Student: Which two sequences do we start from?

Tutor: The target is the sugar phosphatase YfbT from Microbacterium, possibly one domain of it. The binder is a nanobody. Both are numbered sequentially along the chains shown, so the nanobody's numbers follow no antibody scheme.

Target sequence: MPKLSHVRSGDSWEFRQAGLLFDCDGVLVDSVLAAAPAWDAWARRHAPSFDFLRDAPHGKRPSEVVGGLVGREAAEEATAELIALEIEAAVHTREIVGASRLVGALPRDLWAVVTSSNRAVALARLRSSGVPLPPTLVAAEDVSRGKPEPDPYVLGAYLLARSAEDCIVFEDSVPGIRSARAAGAGFVVGVGPGSAAGDPDLVVPDLGCVRWRAGALVVEATGAPG
Starting nanobody: DVQLVESGGGLVQAGGSLRVSCAASGRTSSIKTMGWFRQAPGKEREFVAAIIWEIGITYYADSVKGRFTISRDSAKNTVYLQMNSLKPEDTAVYYCAASLEVLGGLDLIVGRFDYWGQGTQVTVSS

In silico complex, binder last:
Amino acid sequence: MPKLSHVRSGDSWEFRQAGLLFDCDGVLVDSVLAAAPAWDAWARRHAPSFDFLRDAPHGKRPSEVVGGLVGREAAEEATAELIALEIEAAVHTREIVGASRLVGALPRDLWAVVTSSNRAVALARLRSSGVPLPPTLVAAEDVSRGKPEPDPYVLGAYLLARSAEDCIVFEDSVPGIRSARAAGAGFVVGVGPGSAAGDPDLVVPDLGCVRWRAGALVVEATGAPG
Amino acid sequence: DVQLVESGGGLVQAGGSLRVSCAASGRTSSIKTMGWFRQAPGKEREFVAAIIWEIGITYYADSVKGRFTISRDSAKNTVYLQMNSLKPEDTAVYYCAASLEVLGGLDLIVGRFDYWGQGTQVTVSS
């Protein structure tokens, strides 16, 4: 039995009354071209053998990755330098197909962004990509335990005045999907083919097949984008 | 109005454990976040731990993570701080704080809490 109430017609899912919790990077924004130059510039000073495209730490908070590379004593300063570089490079961020159209149509009290990025980085990326800023944002700083722990999605749902079982989570990463499951999310939509590794309830290529229509969220899993 | 009363402070040897408590009274149904801060002589007050009341999500300063545990008892309107593996540098007055808002990030660190207790002394001898 599906945990979250929905109507299914062929390859179309329709949800009413669900809270909507979106990861940011890989779900609303494509930040690889922004993140790669920032991390590579940072790595030249702090971790010369690190290469972003090879070693990309999807789903984890920057402070956790930095701590593993430079050690605990240097981690605070090195993380601050990385964050500054990421804000500067955010100009290269692109929207994920359909993101702005979808979230721009949503009622303000229905959705939140839940990201492992630091708050300033997430906001810079959303602004640069043209995706509307979320009314509610759970960033790296807002939780003691990050993904895959349930804390980010439990908090996100709570801020929408809901339990996670009444929410749909949109995620692209294995740690993010595990976090959503641990939080008790009612339904998990994987965004992009790499999300399949986390065993979400449904995989979509991007948000082009997701619409807000007539008070419902509609997902068309096999339709063309757009 | 909300009143906070700490208890359980005392003298303990390094490596030992101690639990401090904070009982809330008054308009407690409005409390969203509770936390612990500490202040050593000659130092600024610093964040120790916090908990979001309804959902139990916890936060810890890096200096105490793994050693201290914050918890709550909803029936008693009481928050606890279990302090294990205590060090002389943990010596401080420990203050309970409560907020009418859900706090995160810098608001926790800088102590943007609405109500404060009088504090309880914890002394760790070497």
């Amino acid at each position: 039995m599906p945990k979250l109430s929905h109507v299914r017609s062929g390859d179309s899912w329709e949800f009413r009354q669900a809270g909507l919790l979106f990861d940011c990077d890989g779900v609303l924004v494509d930040s690889v071209l922004a993140a790669a130059p920032a991390w590579d510039a940072w790595a030249r000073r702090h971790a010369p053998s690190f290469d972003f495209l090879r070693d990309a730490p999807h789903g984890k908070r920057p402070s956790e990755v930095v701590g593993g590379l430079v050690g605990r004593e240097a981690a605070e300063e090195a993380t601050a330098e990385l964050i500054a570089l990421e804000i500067e490079a955010a100009v290269h961020t692109r929207e994920i197909v359909g993101a702005s159209r979808l979230v721009g149509a949503l009622p303000r009290d229905l959705w939140a962004v839940v990201t492992s990025s630091n708050r300033a980085v997430a906001l810079a990326r959303l602004r640069s990509s043209g995706v509307p800023l979320p009314p509610t944002l759970v960033a790296a700083e807002d939780v003691s335990r990050g993904k895959p722990e349930p804390d980010p999605y439990v908090l996100g749902a709570y801020l929408l005045a809901r339990s996670a079982e009444d929410c749909i989570v949109f995620e692209d990463s294995v740690p993010g999907i595990r976090s959503a499951r641990a939080a008790g999310a009612g339904f998990v939509v994987g965004v992009g083919p790499g999300s399949a590794a986390g065993d979400p309830d449904l995989v979509v290529p991007d948000l082009g097949c997701v619409r807000w229509r007539a008070g419902a969220l509609v997902v068309e899993a096999t339709g063309a984008p757009g | 109005d909300v009143q906070l009363v700490e208890s359980g402070g005392g003298l303990v040897q390094a490596g030992g454990s101690l639990r401090v408590s904070c009982a809330a009274s008054g308009r407690t149904s409005s409390i969203k976040t509770m936390g612990w801060f500490r202040q050593a002589p000659g130092k600024e007050r610093e964040f120790v731990a916090a908990i979001i009341w309804e959902i139990g999500i916890t936060y810890y300063a890096d200096s105490v993570k793994g050693r201290f545990t914050i918890s709550r008892d909803s029936a008693k309107n009481t928050v606890y701080l279990q302090m294990n593996s205590l060090k002389p540098e943990d010596t401080a007055v420990y203050y309970c704080a409560a907020s009418l808002e859900v706090l995160g990030g810098l608001d926790l660190i800088v102590g943007r809490f609405d109500y404060w207790g009088q504090g309880t002394q914890v002394t760790v001898s070497s």

Student: Where does the nanobody sit?

Tutor: Mostly against a helical stretch of the target containing Asp151, Val154, Leu155 and Tyr158, and a nearby loop with Val143 and Ser144. In CDR2, binder Glu54 hydrogen-bonds to target Tyr158, Ile55 and Ile57 lie against the helix, and Tyr59 reaches the backbone of target Asp142. In CDR3, Val102 also meets Tyr158. All of this, structures and outcomes alike, is computed; nothing here is a laboratory result.

Student: The first variant is p.Ile52Trp + p.Gly105Leu. Binder Ile52, in CDR2, lightly contacts target Leu155 and Tyr158; Gly105, in CDR3, comes near target Glu141 and Asp142. What happens with two larger side chains?

Tutor: The variant ranks far lower than the starting design, which remains the running best. The model no longer places the nanobody reliably, so there are no new contacts to read. Perhaps the added bulk does not fit, but the pair cannot be separated.

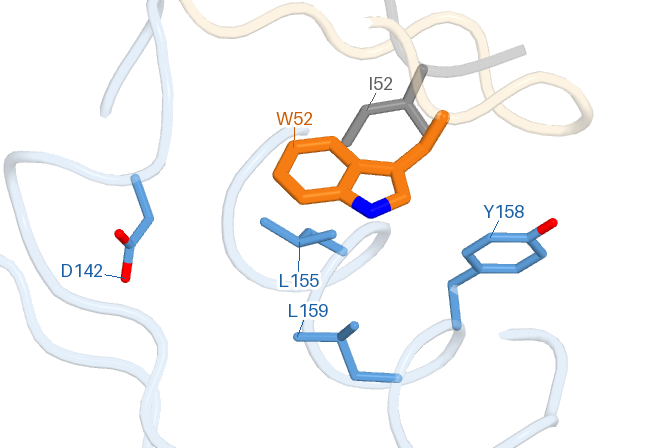
Close-up of p.Ile52Trp, with the old side chain gray, the new one orange, and target Asp142, Leu155, Tyr158 and Leu159 blue. Here and below, any dashes link polar atoms that lie close in one sampled model; only those that persist from model to model count as bonds in the text.

Student: Next is p.Glu54Asp + p.Leu106Glu. Glu54 hydrogen-bonds to target Tyr158 and rests against it, while Leu106, in CDR3, has no steady contact with the target. Does a shorter acid at 54 still serve?

Tutor: This variant ranks higher and becomes the running best, so both mutations are carried forward. Asp54 keeps the hydrogen bond and the contact with Tyr158, and Glu106 still has no steady partner. The acid's character is preserved at 54, but the contacts do not explain the gain, nor which mutation brings it.

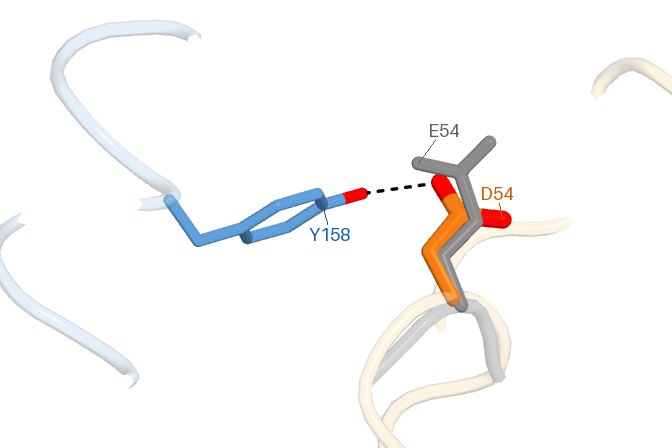
Close-up of p.Glu54Asp, with target Tyr158 drawn.

Student: Now p.Asp54Ala + p.Gly105Arg. The first removes the side chain that bonds to target Tyr158; the second puts a positive charge near target Glu141 and Asp142. Could the new charge make up for the lost bond?

Tutor: Apparently not: predicted binding is greatly reduced, and the running best stands. No dependable pose emerges, so any pairing between Arg105 and the target's acids remains hypothetical. Losing the polar group at 54 may contribute, though the large residue at 105 could be equally responsible.

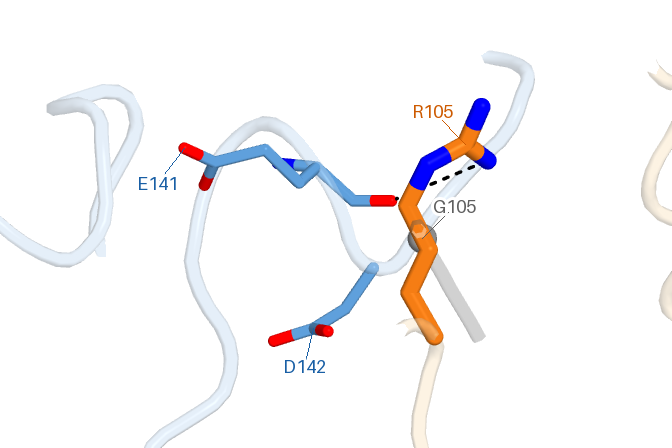
Close-up of p.Gly105Arg, with target Glu141 and Asp142 drawn.

Student: The next variant has three mutations, p.Lys32Ser + p.Asp54Trp + p.Tyr59Phe. Lys32, in CDR1, lightly contacts target Tyr158, Asp54 bonds to that same tyrosine, and Tyr59 hydrogen-bonds to the backbone of target Asp142 while lying against Asp142 and Val143. Would more aromatic surface help?

Tutor: The variant falls far below the running best, which is unchanged. The predicted placement becomes unreliable. One plausible factor is lost polarity, since Trp54 has no acid and Phe59 has no hydroxyl for hydrogen bonding, but three simultaneous mutations leave the cause open.

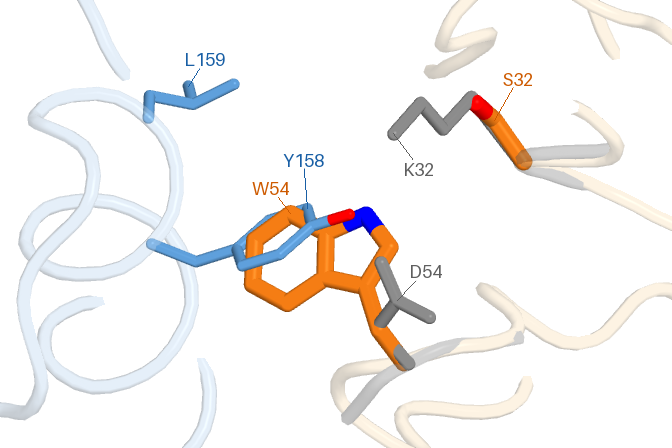
Close-up of p.Asp54Trp and p.Lys32Ser, with the variant laid onto the earlier design's pose and target Tyr158 and Leu159 drawn.

Student: Here is a single mutation, p.Ile57Ser. Ile57, in CDR2, lies against target Asp151, Val154 and Leu155. How much does that greasy side chain matter?

Tutor: A great deal, according to the predictions: the variant ranks far lower, and the running best keeps its place. The model loses confidence in the whole arrangement. Because this mutation stands alone, the drop belongs to it. Serine is probably too small and polar to replace isoleucine beside Val154 and Leu155.

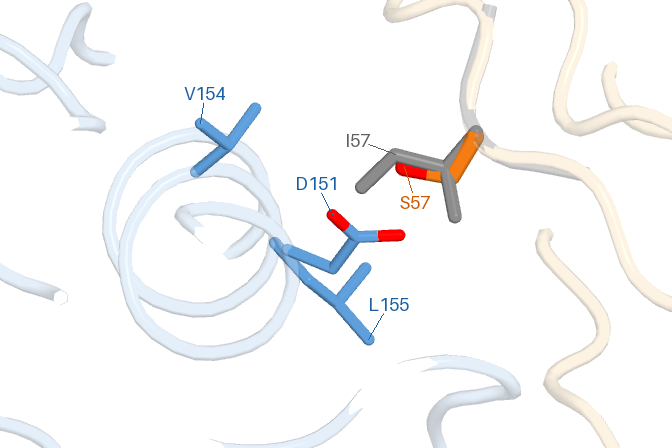
Close-up of p.Ile57Ser, with the variant laid onto the earlier design's pose and target Asp151, Val154 and Leu155 drawn.

Student: What about p.Asp54Asn + p.Gly105Phe? Asn54 is nearly the same size as the aspartate that bonds to target Tyr158, but it is neutral. Gly105 is still only a light neighbour of target Glu141 and Asp142.

Tutor: Predicted affinity is lower, though the fall is less severe than in the previous variant, and the running best holds. Again the pose is not trustworthy. The lost negative charge at 54 or the bulky ring at 105 might be to blame; the pair does not tell us which.

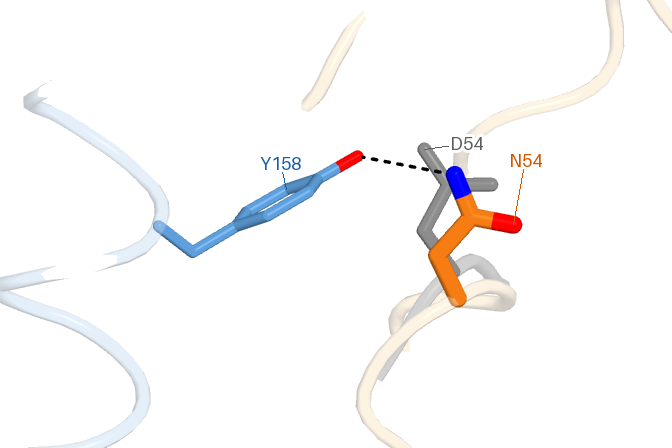
Close-up of p.Asp54Asn, with target Tyr158 drawn.

Student: Then p.Gly104Val, alone. Gly104, in CDR3, makes only slight contact with target Asp142. Is there room for a side chain?

Tutor: It seems so. The variant ranks higher and becomes the running best, carrying Val104 forward. Val104 now lies against target Asp142 and Leu155. The likely reason is simple: valine offers nonpolar surface that glycine lacks.

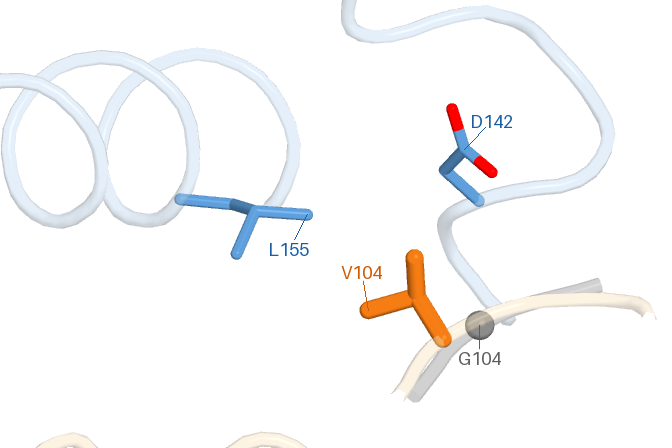
Close-up of p.Gly104Val, with target Asp142 and Leu155 drawn.

Student: The following variant is p.Thr58Ile + p.Leu100Ile + p.Val104Arg. Thr58, in CDR2, uses its backbone to hydrogen-bond to target Ser144; Leu100, in CDR3, has no steady contact; Val104 has the contacts you just described. Is it wise to swap valine for a charge?

Tutor: Predicted binding is improved, and all three mutations enter the running best. Arg104 forms a salt bridge with target Asp142, hydrogen-bonds to the backbone of target Leu137 and lies against Leu159, although it gives up Leu155 and sits near the target's own positive Arg119. Ile58 keeps the backbone bond, and Ile100 still has no steady contact. The opposite charges of Arg104 and Asp142 may account for the gain, but the other two mutations could share in it.

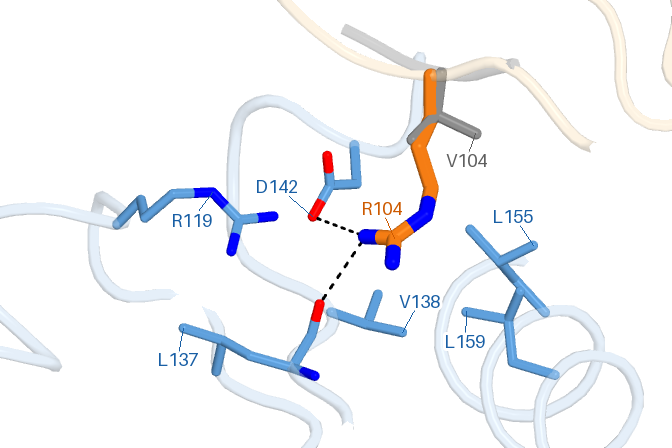
Close-up of p.Val104Arg, with target Arg119, Leu137, Val138, Asp142, Leu155 and Leu159 drawn.

Student: Now p.Ile55Gln + p.Tyr59Leu. Ile55, in CDR2, nestles against target Val154, Leu155 and Tyr158, and Tyr59 holds the backbone of target Asp142. One becomes polar, the other greasy. What follows?

Tutor: The variant ranks far lower, leaving the running best as it is. No confident arrangement survives. Glutamine may suit the nonpolar helix surface poorly, and leucine cannot supply tyrosine's hydrogen bond; either or both could matter.

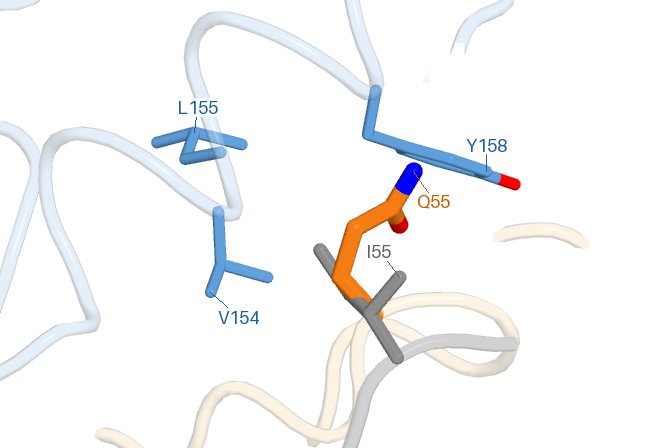
Close-up of p.Ile55Gln, with the variant laid onto the earlier design's pose and target Val154, Leu155 and Tyr158 drawn.

Student: Consider p.Ile57Met + p.Ile58Val. Ile57 still contacts target Asp151, Val154 and Leu155, and Ile58 still bonds through its backbone to target Ser144. Both replacements stay hydrophobic.

Tutor: This one ranks higher, so Met57 and Val58 join the running best. Met57 touches the same three target residues, whereas Val58 loses the backbone bond and only grazes Ser144. The listed contacts do not explain the improvement, but they do show that methionine can take isoleucine's place here.

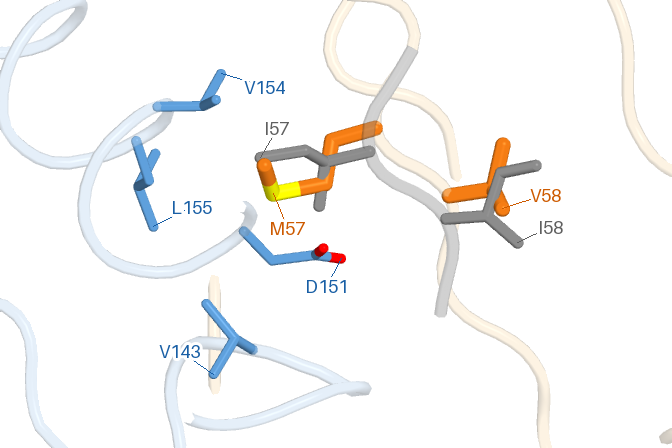
Close-up of p.Ile57Met and p.Ile58Val, with target Val143, Asp151, Val154 and Leu155 drawn.

Student: Next, p.Arg104Gln on its own. Arg104 pairs with target Asp142 and bonds to the backbone of Leu137, but it also sits near target Arg119. Would a neutral side chain be more comfortable?

Tutor: The prediction says no: the variant ranks far lower, and the running best remains. Gln104 still hydrogen-bonds to the Leu137 backbone and to Asp142, and still lies against Asp142. What disappears is the salt bridge, so the positive charge probably matters more than relief from Arg119.

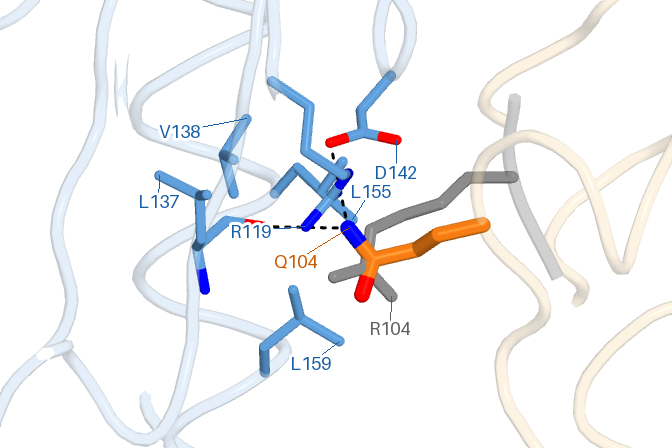
Close-up of p.Arg104Gln, with target Arg119, Leu137, Val138, Asp142, Leu155 and Leu159 drawn.

Student: And p.Met57Arg? Met57 sits against target Asp151, Val154 and Leu155, so an arginine might find the aspartate.

Tutor: Predicted affinity is far lower, and the running best does not change. The model offers no reliable pose, hence no sign of a pairing with Asp151. As with serine at this position, the probable problem is a polar group where Val154 and Leu155 favour a hydrophobic one.

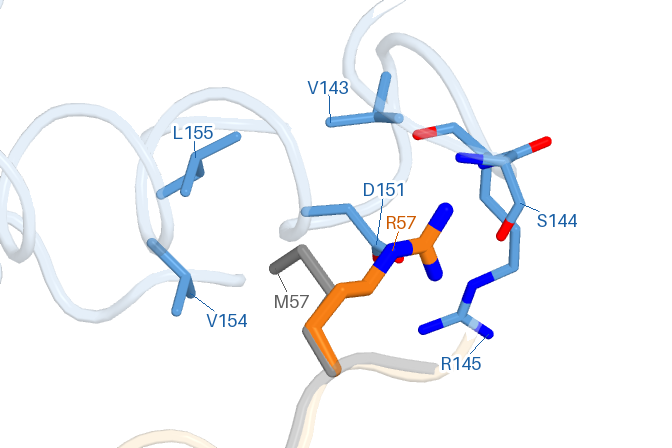
Close-up of p.Met57Arg, with the variant laid onto the earlier design's pose and target Val143, Ser144, Arg145, Asp151, Val154 and Leu155 drawn.

Student: Now three in CDR2, p.Asp54Ser + p.Ile55Ser + p.Val58Gly. Asp54 bonds to target Tyr158, Ile55 covers Val154, Leu155 and Tyr158, and Val58 lightly meets Ser144. All three side chains shrink.

Tutor: Predicted binding is strongly reduced, and the running best stays put. The placement is no longer dependable. Lost nonpolar surface at 55 is a reasonable suspect, alongside the lost acid at 54, but the variant isolates neither.

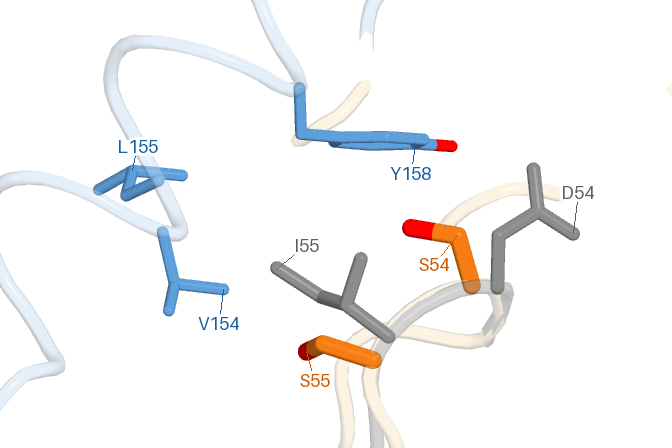
Close-up of p.Ile55Ser and p.Asp54Ser, with the variant laid onto the earlier design's pose and target Val154, Leu155 and Tyr158 drawn.

Student: What does p.Asp54Ala + p.Met57Ile + p.Glu101Lys do? Asp54 has its bond to target Tyr158, Met57 its three helix contacts, and Glu101, in CDR3, no steady contact.

Tutor: It ranks lower, though not drastically, and the running best is kept. Ala54 still rests against Tyr158 but loses the hydrogen bond. Ile57 retains all three contacts, and Lys101 gains none. The missing bond at 54 is the clearest change, so it may explain the decline, but the mutations come together.

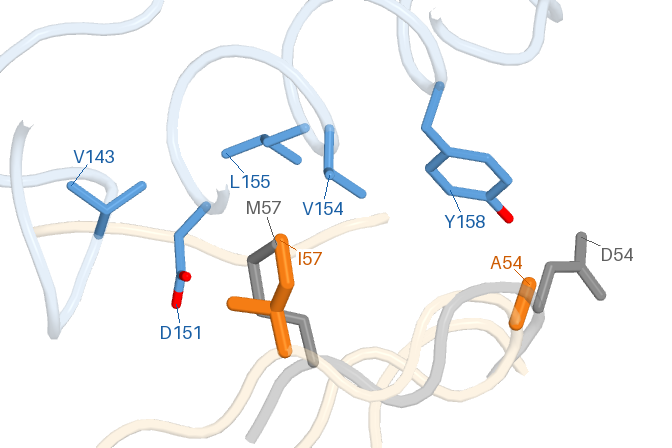
Close-up of p.Met57Ile and p.Asp54Ala, with target Val143, Asp151, Val154, Leu155 and Tyr158 drawn.

Student: Then p.Met57Ile + p.Tyr59Trp. Met57 has the same helix contacts, and Tyr59 bonds to the backbone of target Asp142 while touching Asp142 and Val143. Does a larger aromatic ring do better?

Tutor: The variant ranks far lower, so the running best survives. Trp59 spreads over target Glu141, Asp142, Val143 and Ser144 but loses the bond to the Asp142 backbone; Ile57 drops Leu155. Wider contact evidently does not compensate, and the lost hydrogen bond is one possible reason.

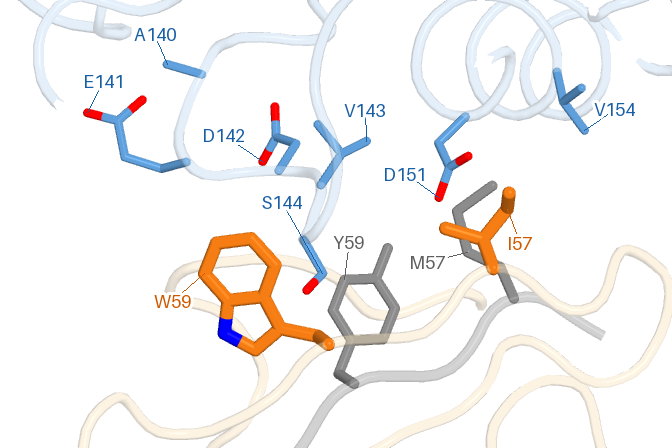
Close-up of p.Tyr59Trp and p.Met57Ile, with target Ala140, Glu141, Asp142, Val143, Ser144, Asp151 and Val154 drawn.

Student: Which design finishes on top?

Tutor: The one with Met57 and Val58, which also carries Asp54, Ile100, Arg104 and Glu106. It ranks far higher than the starting design, and its modelled interface is confident.

Final nanobody: DVQLVESGGGLVQAGGSLRVSCAASGRTSSIKTMGWFRQAPGKEREFVAAIIWDIGMVYYADSVKGRFTISRDSAKNTVYLQMNSLKPEDTAVYYCAASIEVLRGEDLIVGRFDYWGQGTQVTVSS

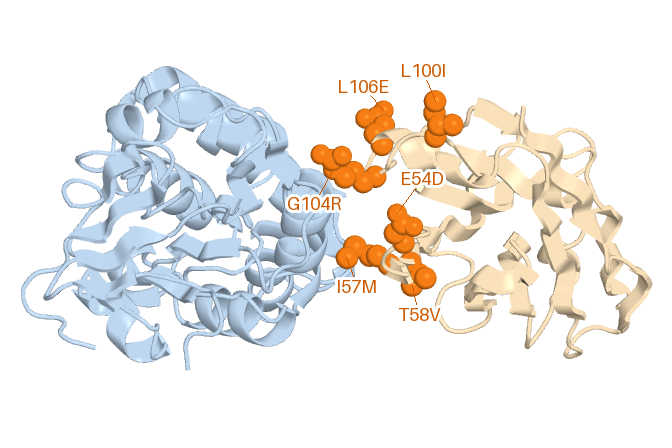
The whole final complex, with the target pale blue, the binder pale orange, and the side chains that differ from the start shown as orange spheres.

Student: So what does this target want from a binder?

Tutor: The predictions favor a hydrophobic residue at 57, isoleucine or methionine, against target Val154 and Leu155; serine and arginine each fail there alone. At 104 they favor arginine, whose charge suits target Asp142; valine beats glycine, and glutamine falls well short of arginine. At 54, a short acid facing target Tyr158 looks best, but every replacement for it is tested alongside other mutations. The same doubt covers keeping isoleucine at 55 and tyrosine at 59, though no variant that changes either ranks higher. Avoid polar side chains against the helix's nonpolar patch, and be wary of bulk at 105, where leucine, arginine and phenylalanine all appear in lower-ranking variants, never alone.